Fitting a nanobody to SsrA-binding protein

The site considered here on bacterial SsrA-binding protein is mostly β-strand, with hydrophobic side chains interspersed among glutamates and lysines. A binder has to cover the greasy parts without stranding charges or backbone groups away from water. No binding measurements enter this account; every structure and outcome is a prediction.

Target sequence: MVGRALEPSIQSISKNRKAHMRFTVLEAFEAGIVLKGFEVKSLRDGKVSLEEGVVRIDRGEAFLMNVHIPPYKHISHNVEYEPTRTRKLLMHREQINKISAQAQAKGLALFPLELYFKNGRAKVAVGMGKGKKAQDQREDIKKRDAEREIRRI

Starting nanobody: EVQLVESGGGLVQPGGSLRLSCAASGRTSGILAMAWYRQAPGKGRELVAGILGGTITLYADSVKGRFTISRDNAKNTLYLQMNSLRPEDTAVYYCAASKRNLDVLDLDREESYDYWGQGTLVTVSS

Computed backbone of the complex, before any changes:
């Protein structure tokens, strides 16, 4: 996709390439993410993998866990940093309550789908869904491979 | 098959408002992405707004702040609230839907959508 300006309104940082293989995604939500200033810089320079990421709701707040954001190479002060630290997600409280109730009632998992900049701010697309059987995963791999083949042509 | 039917178009004065609706019927299971596109006379079809799931939205710059896309997850109904309408918003508005595994940026690609409505005309005239 090519936006109208040199600074597109949405810029992908990382995609959870295995999410749709692992889960039937039933719903998706946008959340902000609380980052340290140098983490924002690191996202623009480095790679982040979402495949091990988990979203959990605890005491009315949403958190992104198990996502590694590399330290920014030009950290200017002596700051201890854990690259896999748990990070708070920003969503309206009413949305958090609805998601929590729905996920709990139906036994659904919450997981990151994509990390992106939107209008200069980091956002997380959060998926809610059910785990897939192994056969279903194999069929989704075949579809993804076919889609890749079409795009090359 | 999925069928999409738009409604709510019409004639409105500049500065006015309209609310478009799009009802999805048929085999609607698995629709995770929906969008509004529009086509003005003599122009190509362009994205107005897209929605992935219930809250992940993408807007064309020309409508940001004036239009609001929303989706009723239970009814598979897509809405577009159009406020502060301008003559430049005159177009046929189309509802589109996809069962594909889309990324947020894919919302602004016509080839992402396998299902399209027939369109509803919005005319904004002074």
């Amino acid at each position: 996709m090519v936006g109208r300006a040199l600074e597109p309104s949405i810029q992908s940082i990382s995609k959870n390439r295995k999410a749709h293989m692992r889960f039937t995604v039933l719903e998706a939500f946008e959340a902000g993410i609380v980052l340290k200033g140098f983490e924002v810089k690191s996202l623009r320079d480095g790679k982040v993998s979402l495949e091990e990421g988990v979203v959990r709701i605890d005491r009315g707040e949403a958190f992104l866990m198990n996502v590694h954001i590399p330290p920014y190479k030009h950290i200017s002060h002596n700051v201890e940093y854990e690259p896999t630290r748990t990070r708070k997600l920003l969503m309206h409280r009413e949305q958090i309550n609805k998601i929590s109730a729905q996920a709990q009632a139906k036994g659904l998992a919450l997981f990151p789908l994509e990390l992106y900049f939107k209008n200069g701010r980091a956002k997380v697309a959060v998926g809610m869904g059910k785990g897939k059987k192994a056969q279903d995963q194999r069929e989704d791999i075949k579809k993804r491979d076919a889609e890749r083949e079409i795009r090359r042509i | 098959e999925v069928q999409l039917v738009e409604s709510g178009g019409g004639l409105v004065q500049p500065g006015g408002s309209l609310r478009l609706s799009c009802a999805a019927s048929g085999r609607t299971s698995g629709i995770l992405a929906m969008a509004w596109y529009r086509q003005a006379p003599g122009k190509g079809r362009e994205l107005v707004a897209g929605i992935l799931g219930g809250t992940i939205t993408l807007y064309a710059d020309s409508v940001k702040g004036r239009f609001t896309i929303s989706r009723d997850n239970a009814k598979n109904t897509l809405y577009l609230q159009m406020n502060s309408l301008r003559p430049e918003d005159t177009a046929v508005y189309y509802c589109a839907a996809s069962k594909r595994n889309l990324d947020v940026l894919d919302l602004d690609r016509e080839e992402s959508y396998d299902y399209w409505g027939q369109g509803t005309l919005v005319t904004v005239s002074s």

Residues are numbered sequentially along each chain, not by an antibody scheme. At the start, the binder's CDR2 lies along target residues Glu27 to Glu30, its CDR1 touches target Val25 and Glu27, and its CDR3 reaches target Ile10, Lys15, His20, Glu114 and Tyr116. Each trial edits the best design so far, called the template, and is judged against it.

Trial 1 makes V104I+D108N, and the variant is predicted to be a much stronger binder than the template. Binder Ile104 keeps valine's contacts with target Ile10 and Tyr116 and its backbone hydrogen bond to Glu114. Binder position 108 has no stable partner before or after. The extra carbon may fill space better, or losing a negative charge may help, but the contacts cannot say which. Both edits are carried forward.

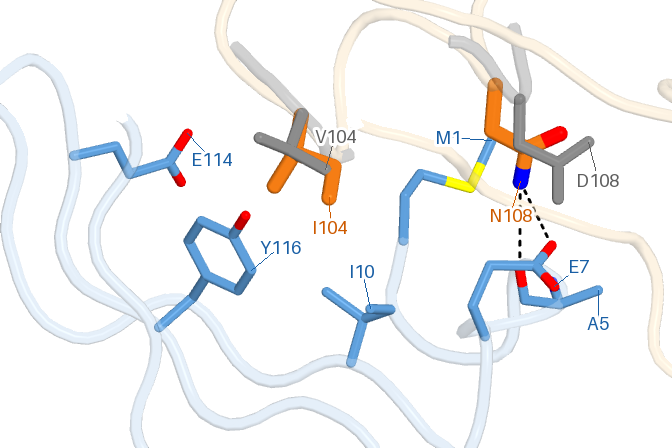
V104I+D108N near target Glu7, Ile10, Glu114 and Tyr116, with old side chains gray, new ones orange and target residues blue. These views use one predicted model apiece and draw its polar contacts as dashes; a bond that most other predictions lack is treated as absent in the text.

In the modelled complex of trial 2, T55L+T57Q is expected to bind far less favorably than the template. Binder Thr55 and Thr57 hydrogen-bond to the target's Glu30 backbone and Lys118 respectively, and the variant cannot be placed reliably. Losing these short hydroxyl side chains may loosen CDR2, and the template stays.

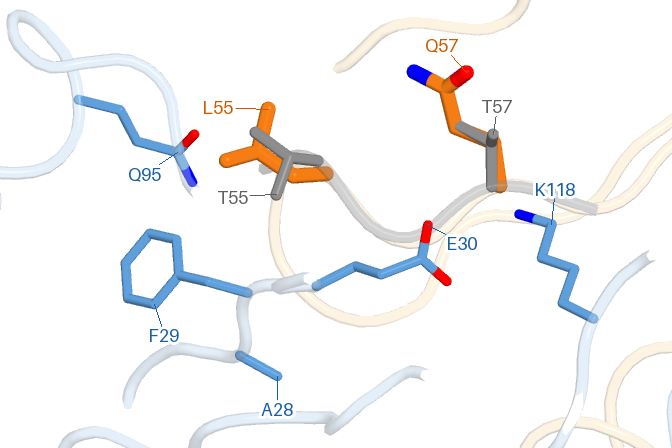
T55L+T57Q beside target Phe29, Glu30 and Lys118.

Trial 3, L32A+N108D, amounts to a large predicted setback. No dependable binding arrangement emerges. Alanine probably cannot reach target Glu27 as binder Leu32 does, but the return of Asp108 also undoes part of trial 1, so either edit could be responsible.

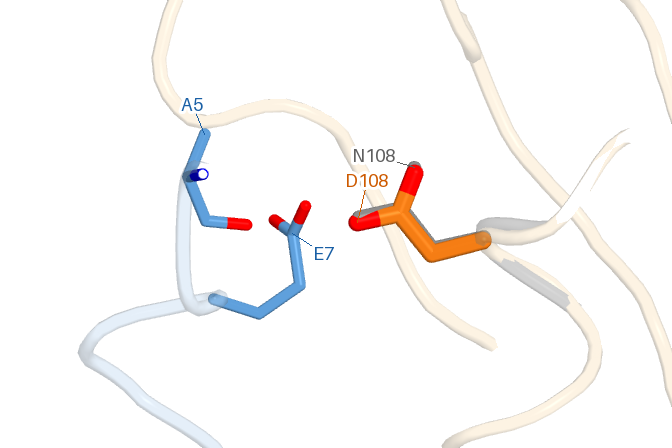
N108D near target Ala5 and Glu7, with the variant laid onto the template's pose.

Where trial 4 makes L58K+N101L, predicted affinity slips. Binder Leu101 trades asparagine's hydrogen bond to target His20 for packing against Val25 and Leu113. Binder Lys58 still meets target Ile10, but brings a charge to a hydrophobic contact, which may outweigh any gain. Binder Leu32 also leaves target Glu27.

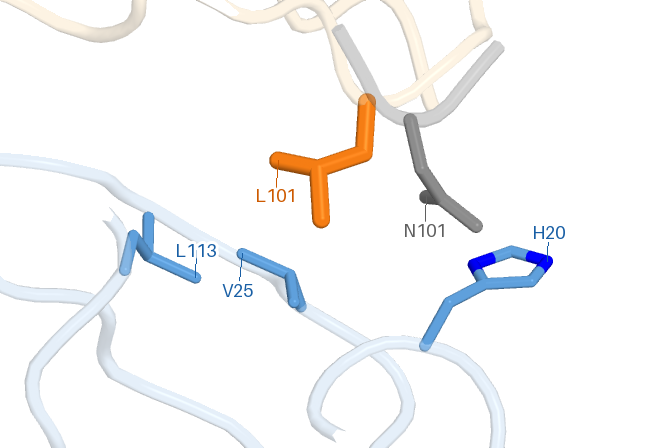
N101L among target His20, Val25 and Leu113.

Set against the template, the G54V+T55K variant of trial 5 is a far weaker predicted binder. Its position on the target is uncertain. In the template, the backbone of binder Gly54 hydrogen-bonds to target Glu27 and Ala28, a close approach that branched valine may obstruct. Lysine may also be too long to replace binder Thr55's bond to the target's Glu30 backbone.

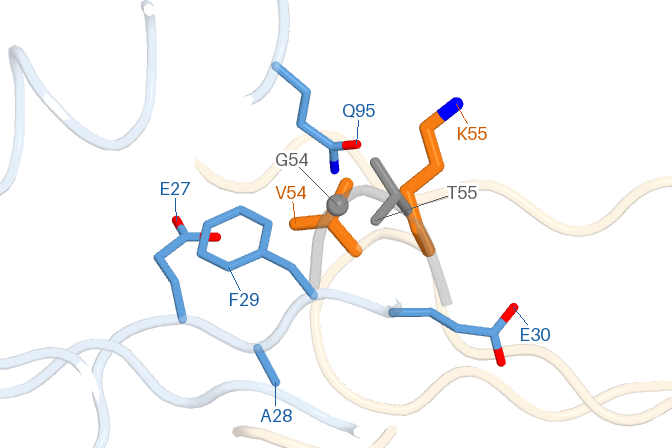
G54V+T55K along target Glu27, Ala28, Phe29 and Glu30.

In trial 6, N101Y+D103P is predicted to bind more favorably than the template. Binder Tyr101 leaves target His20 to lie against Leu113 and hydrogen-bond to Glu114. Binder Pro103 still touches target Lys15, giving up aspartate's salt bridge but also removing a negative charge from beside Glu114. Aromatic packing and reduced repulsion plausibly pay for that bridge and for binder Gly54's backbone bonds, which also disappear. Both edits join the template.

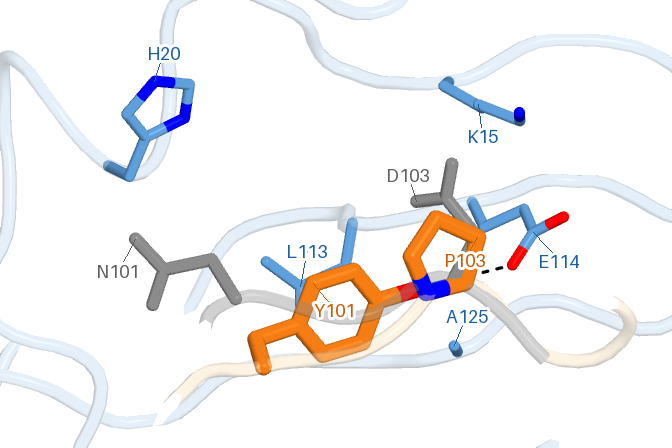
N101Y+D103P with target Lys15, His20, Leu113 and Glu114.

Trial 7, L52M+Y101W, comes out as a predicted improvement. Binder Met52 rests on target Ala28, as leucine does. Binder Trp101 loses tyrosine's hydrogen bond to target Glu114 but spans both Val25 and Leu113, a hydrophobic patch that seems to suit its broad ring. The binder also shifts on the target, and neither edit can be credited alone. This variant becomes the template.

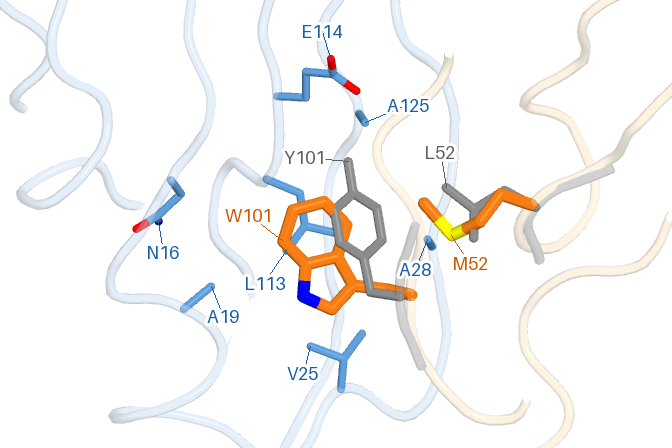
L52M+Y101W with target Val25, Ala28, Leu113 and Glu114.

With L32N+I104V in trial 8, computed affinity falls. Binder Leu32 now covers target Val25 and Leu26, whereas polar asparagine finds no lasting contact. Binder Val104 keeps its backbone bond but no longer reaches target Ile10, and binder Trp101 moves off target Leu113 toward His20. Thinner hydrophobic packing is a likely cause.

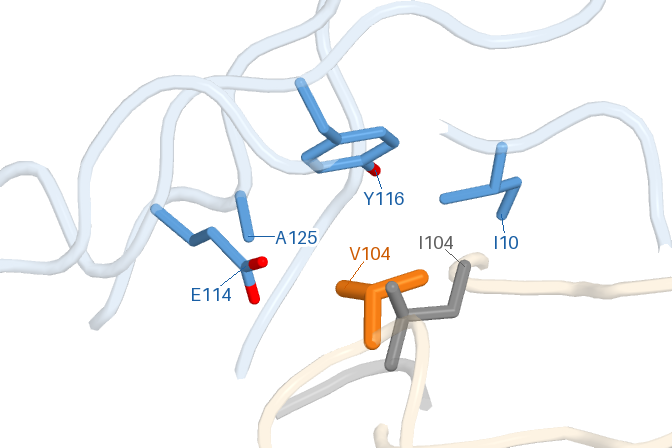
I104V beside target Ile10, Glu114 and Tyr116.

The T55D+W101Y variant of trial 9 is predicted to be roughly equivalent to the template as a binder. Binder Asp55 keeps the bond to the target's Glu30 backbone, adds one to Gln95 and touches Phe29. Binder Tyr101 exchanges contact with target Val25 for a hydrogen bond to Glu114. The effects may cancel or both be small, and neither edit is kept.

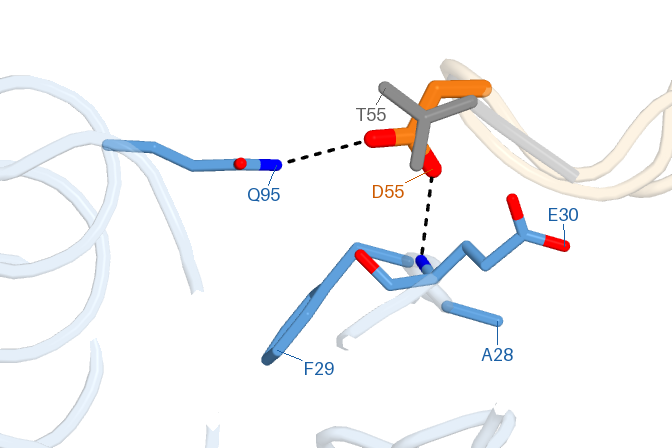
T55D with target Phe29, Glu30 and Gln95.

As modelled in trial 10, L32I+L58F is expected to bind much less favorably than the template. Binder Ile32 holds target Val25 but loses Leu26, while binder Phe58 reaches target Tyr116 as well as Ile10. The nanobody shifts, gaining contacts with target Leu6 and Glu7 but losing hydrogen bonds from its own Thr55 and Thr57. New contacts apparently cannot make up for an unseated CDR2.

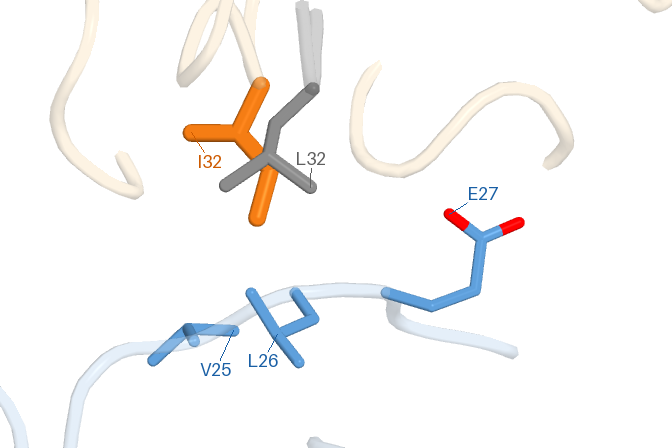
L32I beside target Val25, Leu26 and Glu27.

For trial 11, P103Y+D106G, the prediction is a setback. Binder Tyr103 keeps the contact with target Lys15 and adds Glu114 and a hydrogen bond to the Asn16 backbone, yet binder Leu32 and Met52 lose target Val25 and Ala28 respectively. Binder position 106 has no persistent contact in either form, though glycine could make the loop costlier to order.

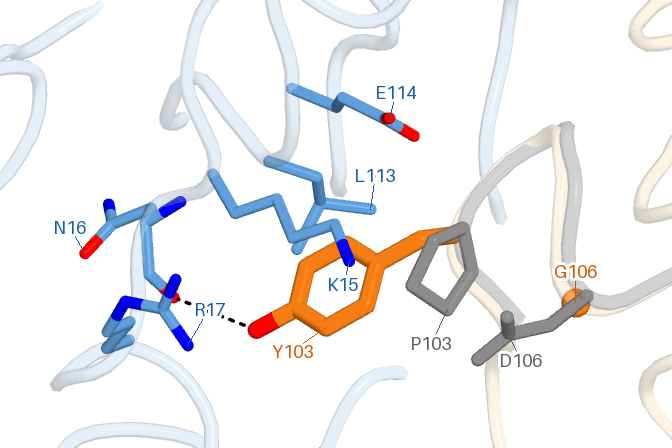
P103Y+D106G near target Lys15, Asn16 and Glu114.

When trial 12 introduces G53D+I56L, expected affinity drops steeply. The variant finds no convincing fit. Binder Ile56 nestles among target Ala28, Phe29, Glu30 and Ala125, where leucine's different branching may sit poorly. Binder Gly53 only grazes target Ala28, and aspartate there would add bulk and a like charge near target Glu27.

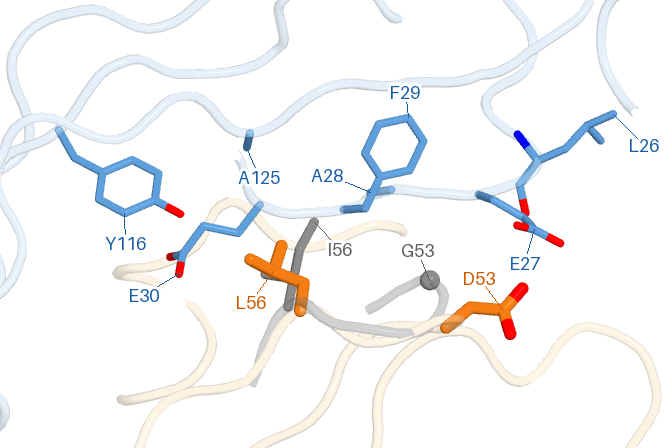
G53D+I56L with target Glu27, Ala28, Phe29, Glu30 and Ala125.

Trial 13 makes W101R+I104Y, a far weaker predicted binder than the template. With no trustworthy placement, the reasons are conjecture. Binder Arg101 would put a charge where tryptophan covers target Val25 and Leu113, and binder Tyr104 may be too large for isoleucine's place against target Ile10 and Tyr116.

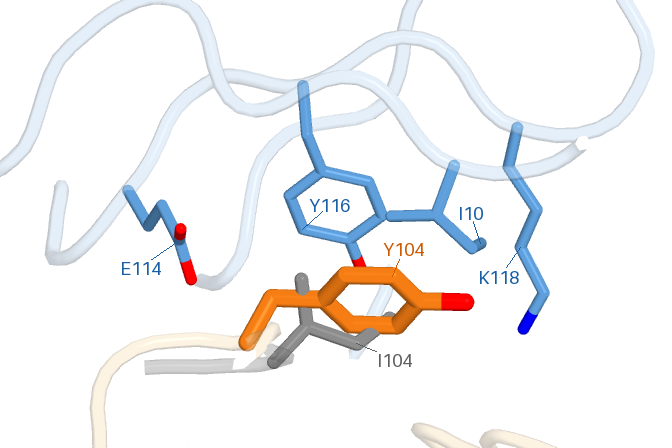
I104Y near target Ile10, Glu114 and Tyr116, with the variant superimposed on the template's pose.

In trial 14's computed complex, T55A+L58D is predicted to bind far less favorably than the template. Binder Ala55 has no hydroxyl for the target's Glu30 backbone, and binder Asp58 sets a carboxylate against hydrophobic target Ile10. Both look costly. Binder Thr57 also loses a hydrogen bond to target Lys118, and binder Trp101 lets go of target Val25.

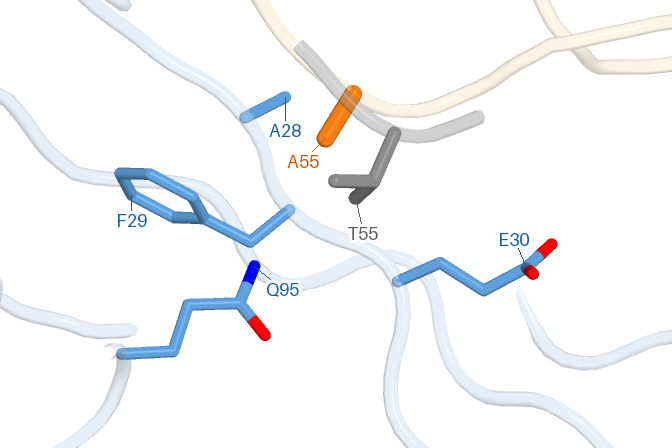
T55A beside target Phe29, Glu30 and Gln95.

Trial 15, T55D+L105D, is a large predicted step backward. Binder Asp55 repeats its contacts from trial 9, where it appears tolerated, so suspicion falls on the other edit. Binder Asp105 abandons leucine's packing against target Ile10 for a salt bridge with Lys15. Because charged groups must shed water to pair, such a bridge may be worth less than the hydrophobic contact it replaces.

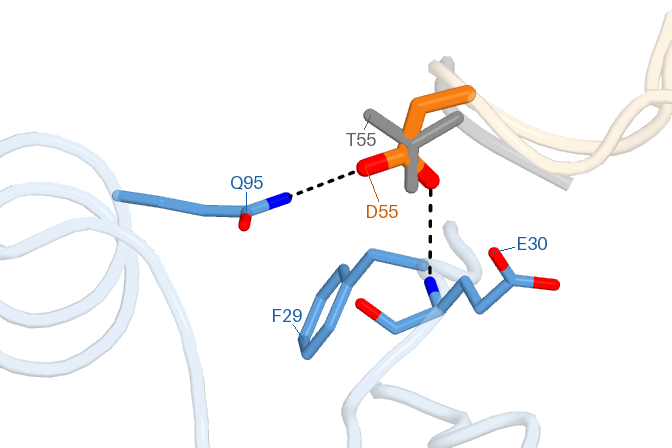
T55D among target Phe29, Glu30 and Gln95.

Where T57D+I104F is made in trial 16, predicted affinity falls sharply. Aspartate might seem a good replacement for binder Thr57 opposite target Lys118, but the complex is too uncertain to show any pairing. As in trial 13, a ring at binder position 104 may crowd target Ile10 and Tyr116, although neither trial isolates it.

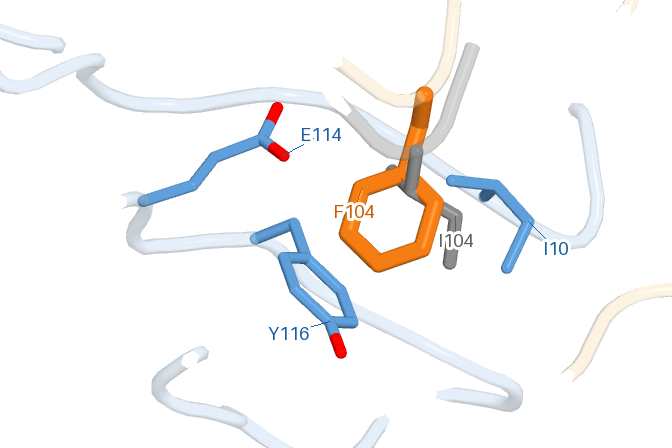
I104F near target Ile10, Glu114 and Tyr116, with the variant overlaid on the template's pose.

Compared with the template, the W101F+P103I variant of trial 17 is expected to be a weaker binder. Binder Phe101 retains target Val25 and Leu113 and adds His20, while binder Ile103 retains target Lys15 and adds Glu114. These contacts do not explain the loss; tryptophan's larger surface or proline's rigidity may matter.

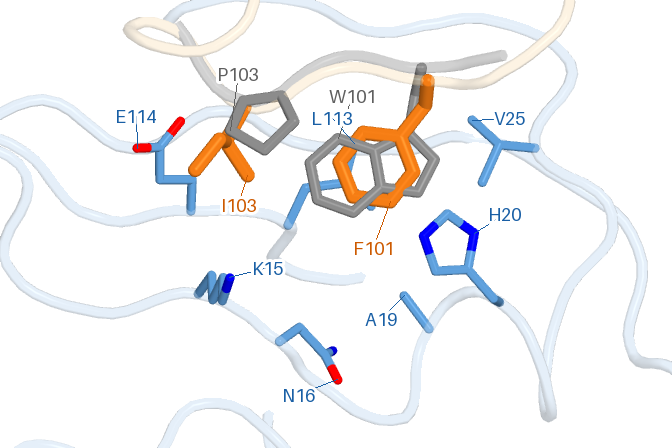
W101F+P103I with target Lys15, His20, Val25, Leu113 and Glu114.

In trial 18, G53R+L58D is predicted to bind less favorably than the template. Binder Arg53 lies against target Glu27 and forms a backbone hydrogen bond with Ala28. However, binder Asp58 again brings a charge to target Ile10, and binder Thr57 again loses a bond to target Lys118. Together with packing lost by binder Leu32 and Met52, this may outweigh the gains.

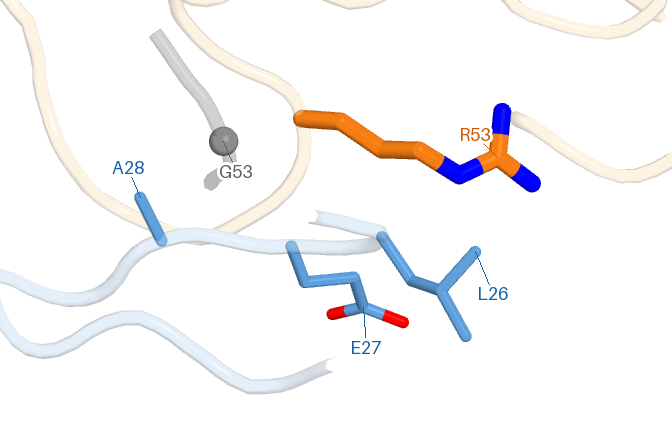
G53R beside target Leu26, Glu27 and Ala28.

The best design overall is the template from trial 7. It carries L52M+N101W+D103P+V104I+D108N and is predicted to bind far better than the starting nanobody.

Final sequence: EVQLVESGGGLVQPGGSLRLSCAASGRTSGILAMAWYRQAPGKGRELVAGIMGGTITLYADSVKGRFTISRDNAKNTLYLQMNSLRPEDTAVYYCAASKRWLPILDLNREESYDYWGQGTLVTVSS

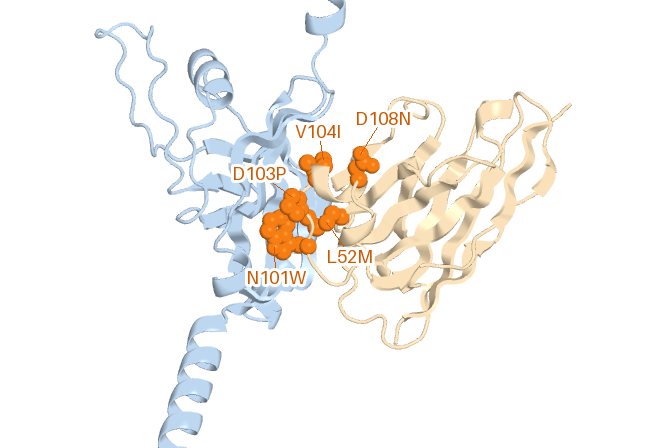
The whole final complex, with the target pale blue, the binder pale orange and side chains that differ from the start as orange spheres.

The predictions favor a binder that covers this target's hydrophobic patches with closely sized side chains, although paired edits leave each position's share an inference. In CDR3, that means Trp101 over target Val25 and Leu113, Ile104 against target Ile10 and Tyr116, and Leu105 on target Ile10. Uncharged binder Pro103 suits the place near target Lys15 and Glu114, and binder Asn108 is retained without an evident contact.

In the other loops, they favor binder Leu32 on target Val25 and Leu26, binder Met52 and Ile56 around target Ala28, and binder Leu58 on target Ile10. Short hydrogen-bonding side chains suit binder positions 55 and 57, facing the target's Glu30 backbone and Lys118. Threonine serves at both, and binder Asp55 paired with Tyr101 does about as well.

Among binder changes, the predictions argue against charges at 58 or 105, aromatic rings at 104, and replacing Leu32, Gly53 or Gly54. They also disfavor extra contacts that come at the expense of existing packing or the threonines' hydrogen bonds.